# Substitutions in a nanobody directed at a DUF4287 protein

The target is a DUF4287 domain-containing protein from Alphaproteobacteria.

Target sequence: MSFQAYLDTIQAKTGLDADALKAGADAAGLAIGGVLKPDVKAGQVVAWGKDELGLGHGHAMAVYALLSGQRKPGD

Starting nanobody, numbered sequentially along the chain: QLQLVESGGGLVQAGGSMRLSCAASGSIFVLAMGWHRQAPGKQRELVAAISPRATDWDDSVKGRFTISRDNTKNTVYLQMNSLKVEDTAVYYCARLKLANGRAGYWGQGTQVTVSS

A model of the two together, with the target as the first chain:
Amino acid sequence: MSFQAYLDTIQAKTGLDADALKAGADAAGLAIGGVLKPDVKAGQVVAWGKDELGLGHGHAMAVYALLSGQRKPGD
Amino acid sequence: QLQLVESGGGLVQAGGSMRLSCAASGSIFVLAMGWHRQAPGKQRELVAAISPRATDWDDSVKGRFTISRDNTKNTVYLQMNSLKVEDTAVYYCARLKLANGRAGYWGQGTQVTVSS
């Protein structure tokens, strides 16, 4: 499954595209300006994705990959 | 970490109108937000919701109350019209979890008292 396919599924489930996920992370206190705070760990982002957004582990990890800059839309 | 502060409550005559405001300390435009109320002796109940997906708030709540938001001010509003004594309650702003629609956390609430 491509990274973009993860993002498409996340958007179908939550209504949030990549920019909205970044803004949501800001609102959750995980990021500033869509960039993860220095001491935020993958586990914190995954927990947020599961508990707040209702995502499974793989999709919550995809949110982390997006917010950490490891992946981008279209990958 | 997100703070929610409700305002705009108070005493109003039956048949009147009132607008509640919920100021947030951060961006809310991508979050699901809701207004709940708790009347004396009753459980807290959802009365309006707004979310990043198109929410059919008519399906989940009655149409007398209208929720809106101003993303530039990070503020959610509840417009209440044709108020009845039974609308007397503490009204709470809440951030809702997209996962299940339940409140993730609450403001402190604002009292609305409708007198006959």
């Amino acid at each position: 499954m491509s990274f973009q396919a993860y993002l498409d599924t996340i958007q179908a489930k939550t209504g949030l595209d990549a920019d909205a996920l970044k803004a949501g992370a800001d609102a959750a206190g995980l990021a500033i300006g869509g960039v993860l705070k220095p001491d935020v760990k993958a586990g914190q982002v995954v927990a947020w994705g599961k508990d707040e957004l209702g995502l499974g582990h793989g999709h919550a990890m995809a949110v982390y990959a997006l917010l950490s800059g490891q992946r981008k839309p279209g990958d | 970490q997100l703070q929610l502060v409700e305002s705009g409550g108070g005493l109003v005559q039956a048949g009147g109108s009132m607008r509640l405001s919920c100021a947030a300390s951060g961006s809310i435009f991508v979050l699901a937000m809701g207004w709940h109320r708790q009347a004396p002796g009753k459980q807290r109940e959802l009365v309006a919701a707004i979310s990043p997906r198109a929410t059919d708030w008519d399906d989940s709540v009655k149409g007398r109350f209208t929720i809106s938001r101003d993303n530039t001010k990070n503020t959610v509003y509840l417009q209440m019209n044709s108020l009845k004594v039974e609308d007397t309650a503490v009204y709470y702003c809440a951030r809702l979890k997209l996962a299940n629609g339940r409140a993730g956390y609450w403001g402190q609430g604002t009292q609305v008292t409708v007198s006959s």

Every structure and binding effect described here is predicted by computation, not measured.

1. The first mutant is R53Y+L98Y. In the starting binder, R53 of CDR2 lies against target K13, T14 and G15 and hydrogen-bonds to the K13 backbone, while L98 of CDR3 touches target T14 and forms a main-chain hydrogen bond with target E52. Predicted affinity is lower. The mutant has no reliable placement on the target, so contacts cannot show which aromatic ring is responsible.

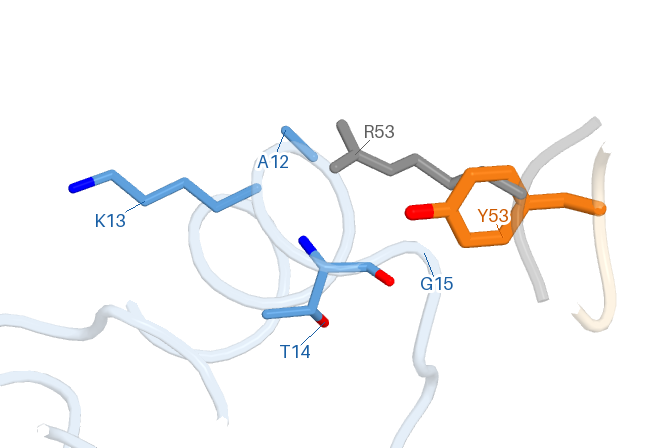
R53Y overlaid on the earlier pose, with the old side chain gray, the new one orange and target A12 to G15 blue. The close-ups each come from a single predicted structure, whose polar contacts are dashed; the discussion ignores those that don't recur across predictions.

2. P52Y+R53V changes adjacent CDR2 residues: the proline resting on target L16 and the arginine that reaches target K13. The calculation disfavors the pair and gives no clear binding geometry. Losing both a rigid residue and a long hydrogen-bond donor may loosen the loop's hold.

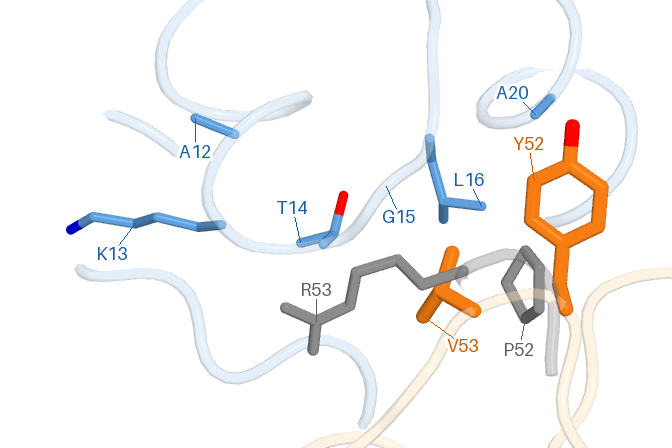
P52Y and R53V beside target K13 to L16.

3. F29Q+R53Y replaces a CDR1 ring touching target A23, along with the arginine beside target K13 to G15. The modelled interface deteriorates. New contacts are uncertain, but tyrosine plausibly cannot reproduce arginine's flexible reach to the backbone.

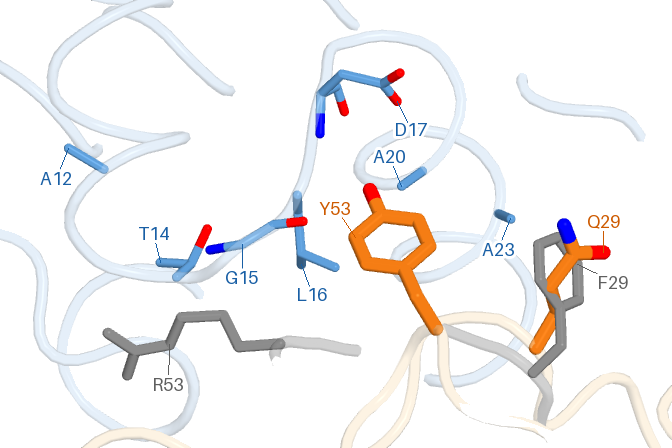
F29Q and R53Y on the earlier pose, near target T14, G15 and A23.

4. In P52I+L98H, the original residues meet target L16 and T14, respectively. The combination is predicted to destabilize the complex, and its orientation is unresolved. Polar histidine may suit the T14 methyl group less well than leucine does, or CDR2 may miss its proline.

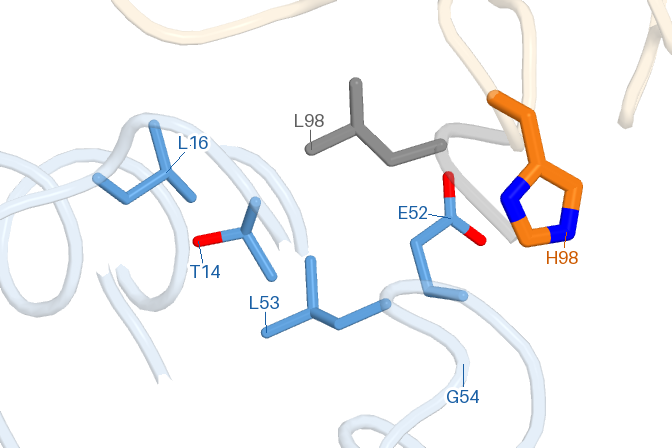
L98H on the earlier pose, among target T14, L16, E52 and L53.

5. V30Y+R53W puts aromatic rings in place of the CDR1 valine on target A20 and A23 and the arginine bonded to target K13. Predicted affinity falls below that of the start. No dependable arrangement emerges; one possibility is that tyrosine holds the loop away from the alanine-rich helix face.

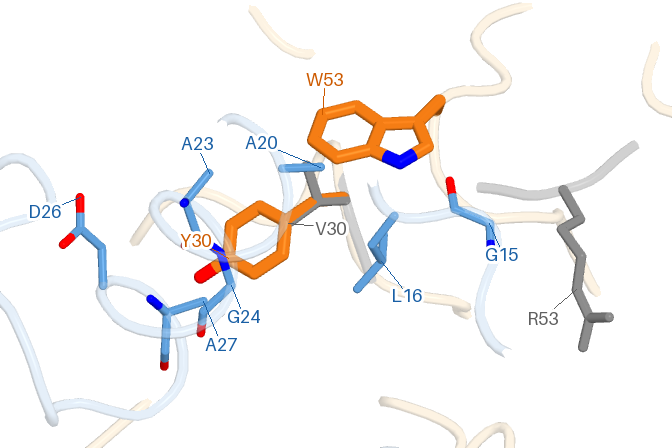
V30Y and R53W on the earlier pose, with target G15, L16, A20 and A23.

6. S27R+R53S lengthens a serine that only grazes target A27 and shortens the arginine spanning target K13 to G15. This mutant is disfavored by the calculation. Its contacts are undefined, though serine at binder position 53 is probably too short to cover the same stretch.

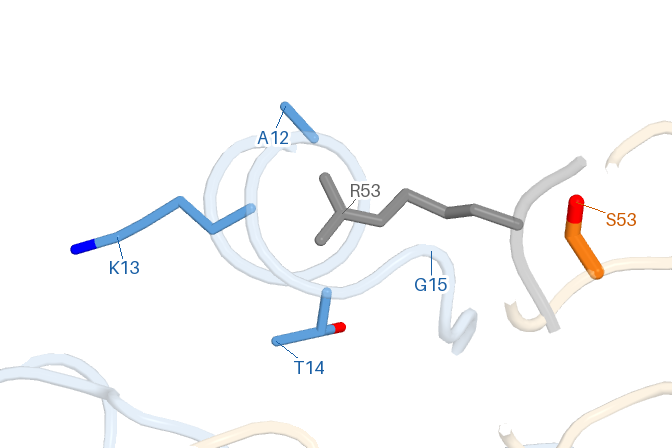
R53S beside target A12 to G15.

7. L31R+R53Q alters the leucine lying on target A27 and, again, the hydrogen-bond donor to target K13. The modelled interface worsens, leaving the binder's position in doubt. A charge may be unwelcome against alanine, and glutamine has less reach than arginine.

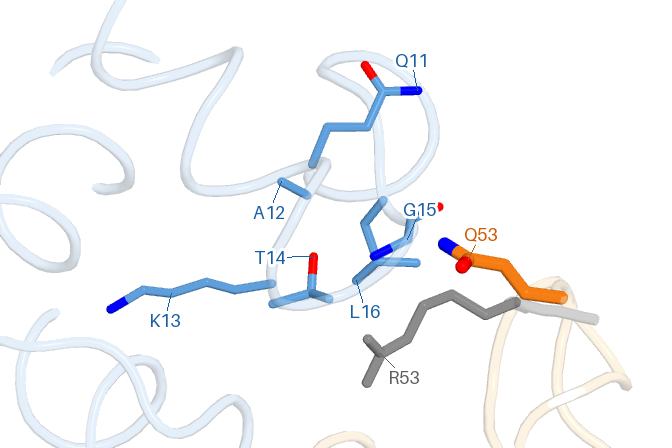
R53Q on the earlier pose, alongside target Q11 to L16.

8. V30F+L98A enlarges the side chain on target A20 and A23 and trims the one on target T14. A less stable complex is predicted, with no trustworthy geometry. Crowding in CDR1 and lost nonpolar contact in CDR3 are both plausible causes.

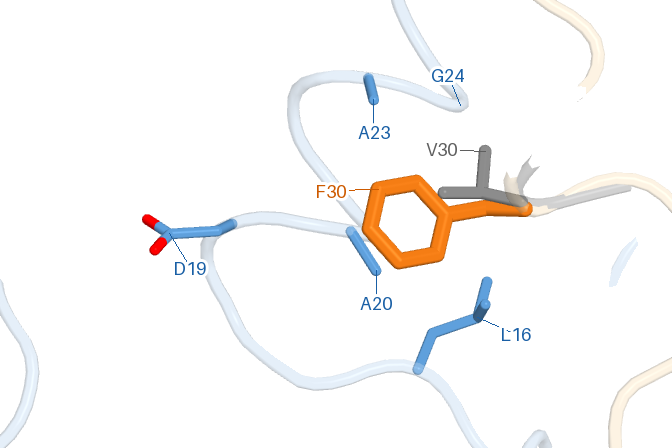
V30F on the earlier pose, facing target L16, A20, A23 and G24.

9. F29Y+P52F adds a hydroxyl to the ring touching target A23 and replaces the proline on target L16. Predicted affinity is lower. The model settles on no convincing fit, perhaps because phenylalanine lacks proline's compactness and backbone restraint.

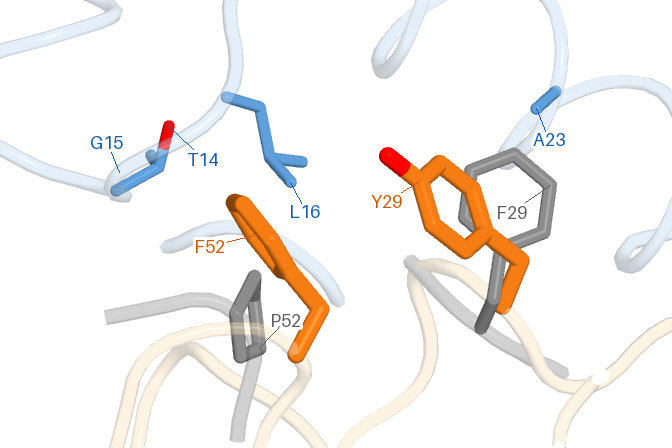
F29Y and P52F with target T14, G15, L16 and A23.

10. K97S+L98I removes a lysine that brushes target D51 and E52 and reshapes the leucine on target T14. The calculation disfavors it, so the start remains the best design so far. Contacts cannot be assigned, but losing a positive charge near two carboxylates may be costly.

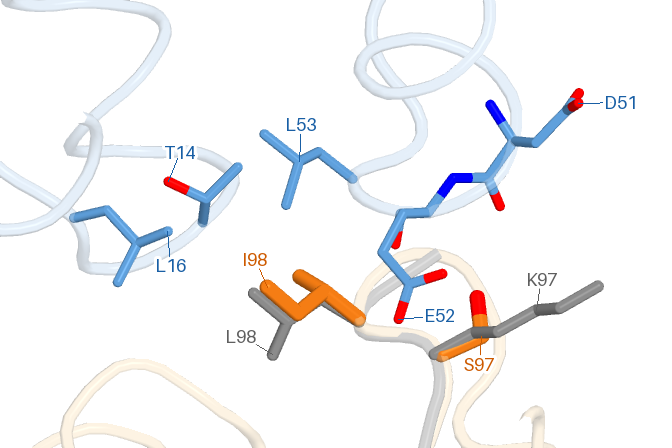
K97S and L98I on the earlier pose, near target T14, D51, E52 and L53.

11. V30P+L98I changes the valine on target A20 and A23 and the leucine on target T14. The modelled interface improves greatly, and both substitutions are carried forward. Binder P30 keeps the alanine contacts and adds target L16 and G24. Binder I98 leans on target L16 instead of T14, preserving the main-chain bond to target E52, and binder P52 gains target G15. Closer nonpolar packing may explain the gain, although neither substitution is tested alone.

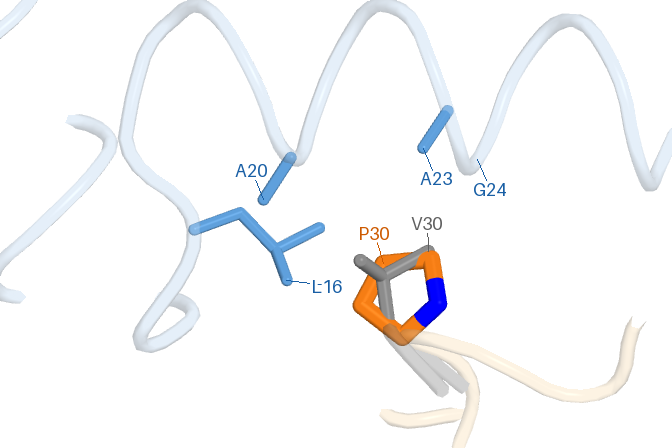
V30P against target L16, A20, A23 and G24.

12. P30L+L96S replaces the proline covering target L16, A20, A23 and G24, plus a CDR3 leucine in marginal contact with target E52. Predicted affinity is far lower than for the best design so far, and the placement becomes unreliable. Leucine may be too large at position 30, or binder L96 may be needed to support its own loop.

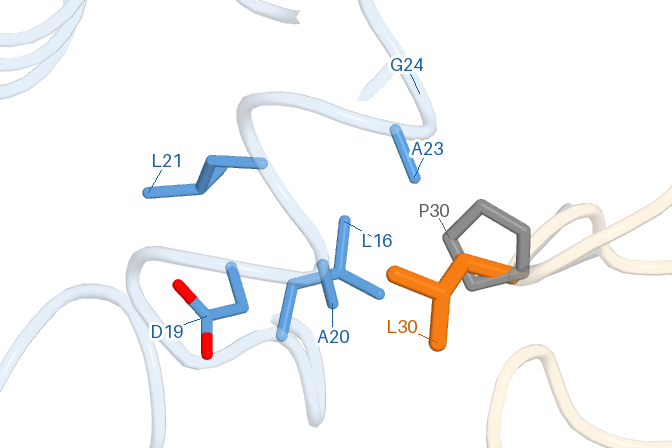
P30L on the earlier pose, by target L16, A20, A23 and G24.

13. P30V+G104K returns the proline on the target's A20 to G24 helix face to valine and replaces a CDR3 glycine that has no persistent target contact. The pair is predicted to stabilize the complex markedly and gives the new best design so far. Binder K104 forms a salt bridge with target E52, which binder K97 no longer touches. Binder I98 gains target T14 and L53 and a further hydrogen bond to target E52. Since V30 retreats to target A20 and A23, the benefit probably comes from charge pairing and a better-seated CDR3.

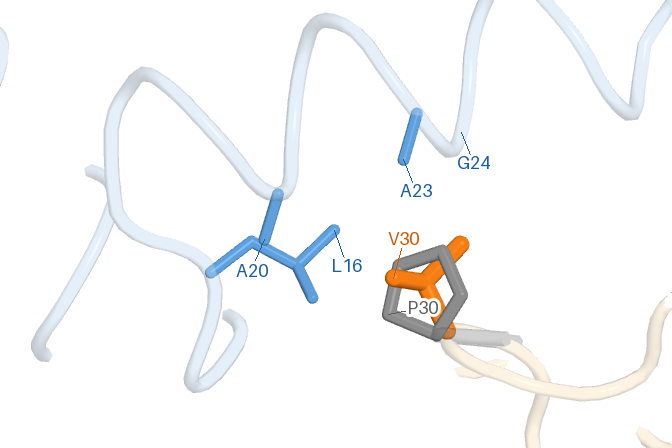
P30V opposite target L16, A20, A23 and G24.

14. F29S+G101Y removes the ring on target A23 and adds one at a CDR3 glycine with no lasting target contact. Predicted affinity is higher, and both substitutions are kept. Neither new side chain steadily engages the target, although binder V30 now reaches target L16. The loops may have adjusted, but the contacts explain little of this result.

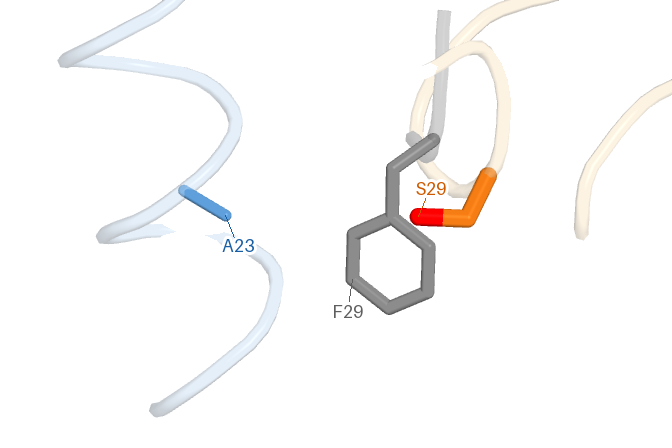
F29S beside target A23.

15. L96V+I98V shortens the leucine skimming target E52 and the isoleucine seated on target T14 and L53. The modelled interface deteriorates sharply. Binder V98 keeps those partners and the hydrogen bonds to target E52, while V96 remains peripheral. Elsewhere, binder R53 trades its bond to the target K13 backbone for a salt bridge with target D17, binder P52 leaves target G15, and binder K97 stops packing against target D51. The smaller side chains may shift the whole binder, at a cost the new salt bridge does not repay.

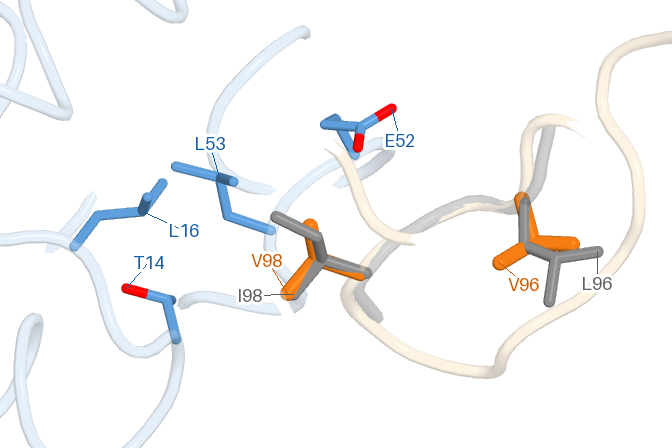
L96V and I98V with target T14, L16, E52 and L53.

16. V30I+A99S extends the valine on target L16, A20 and A23 and adds a hydroxyl to the alanine that touches target L53 and pairs with the target E52 backbone. The calculation strongly disfavors this mutant. Those contacts persist, binder S99 adds a hydrogen bond to the target D51 backbone, and binder I98 gains target L16, so the contacts do not explain the decline. Crowding at position 30 or the cost of stripping water from the hydroxyl could contribute.

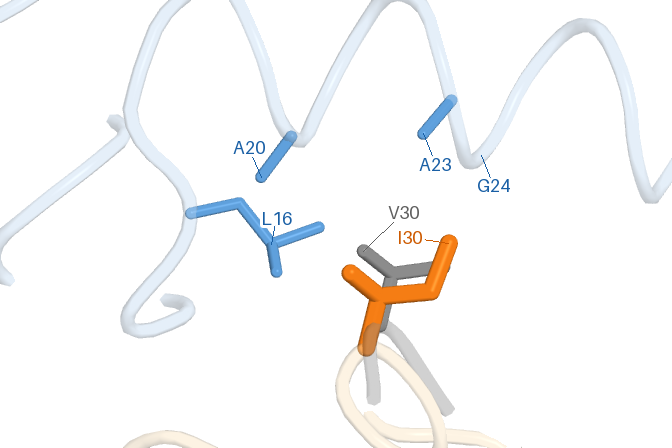
V30I against target L16, A20, A23 and G24.

The best design overall is mutant 14, which carries F29S+L98I+G101Y+G104K. Its predicted affinity is far higher than that of the start, and its interface is modelled with confidence.

Final sequence: QLQLVESGGGLVQAGGSMRLSCAASGSISVLAMGWHRQAPGKQRELVAAISPRATDWDDSVKGRFTISRDNTKNTVYLQMNSLKVEDTAVYYCARLKIANYRAKYWGQGTQVTVSS

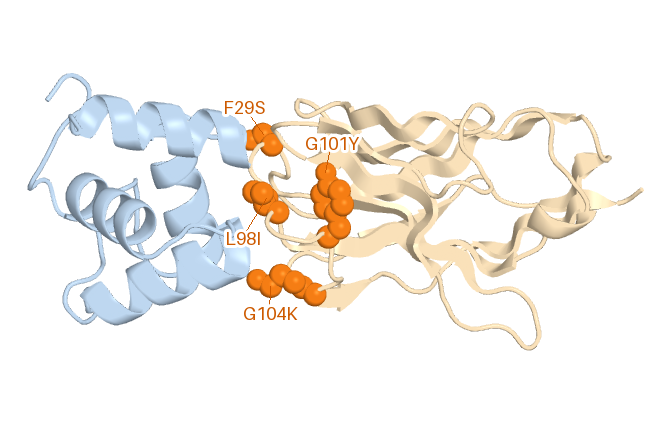
The final complex, with the target pale blue, the binder pale orange and side chains that differ from the start as orange spheres.

Against this target, the predictions favor a CDR3 that combines backbone pairing, nonpolar packing and positive charge. Binder I98 and A99 hydrogen-bond to the main chain of target E52 and rest on target L53, with I98 also covering target T14. Binder R95 and K104 form salt bridges with target E52, as binder K97 does with target D51. In the other loops, the favored residues are compact valine or proline at position 30 for the target's alanine-rich helix face, proline at 52 for target G15 and L16, and arginine at 53 for the target K13 backbone.

The calculations argue against enlarging binder position 30, replacing P52 or R53, shortening L96, removing the charge at 97, placing a ring or a smaller side chain at 98, or making 99 polar. Because the substitutions come in pairs, each of these preferences is an inference. Added hydrogen bonds or salt bridges do not by themselves guarantee higher predicted affinity.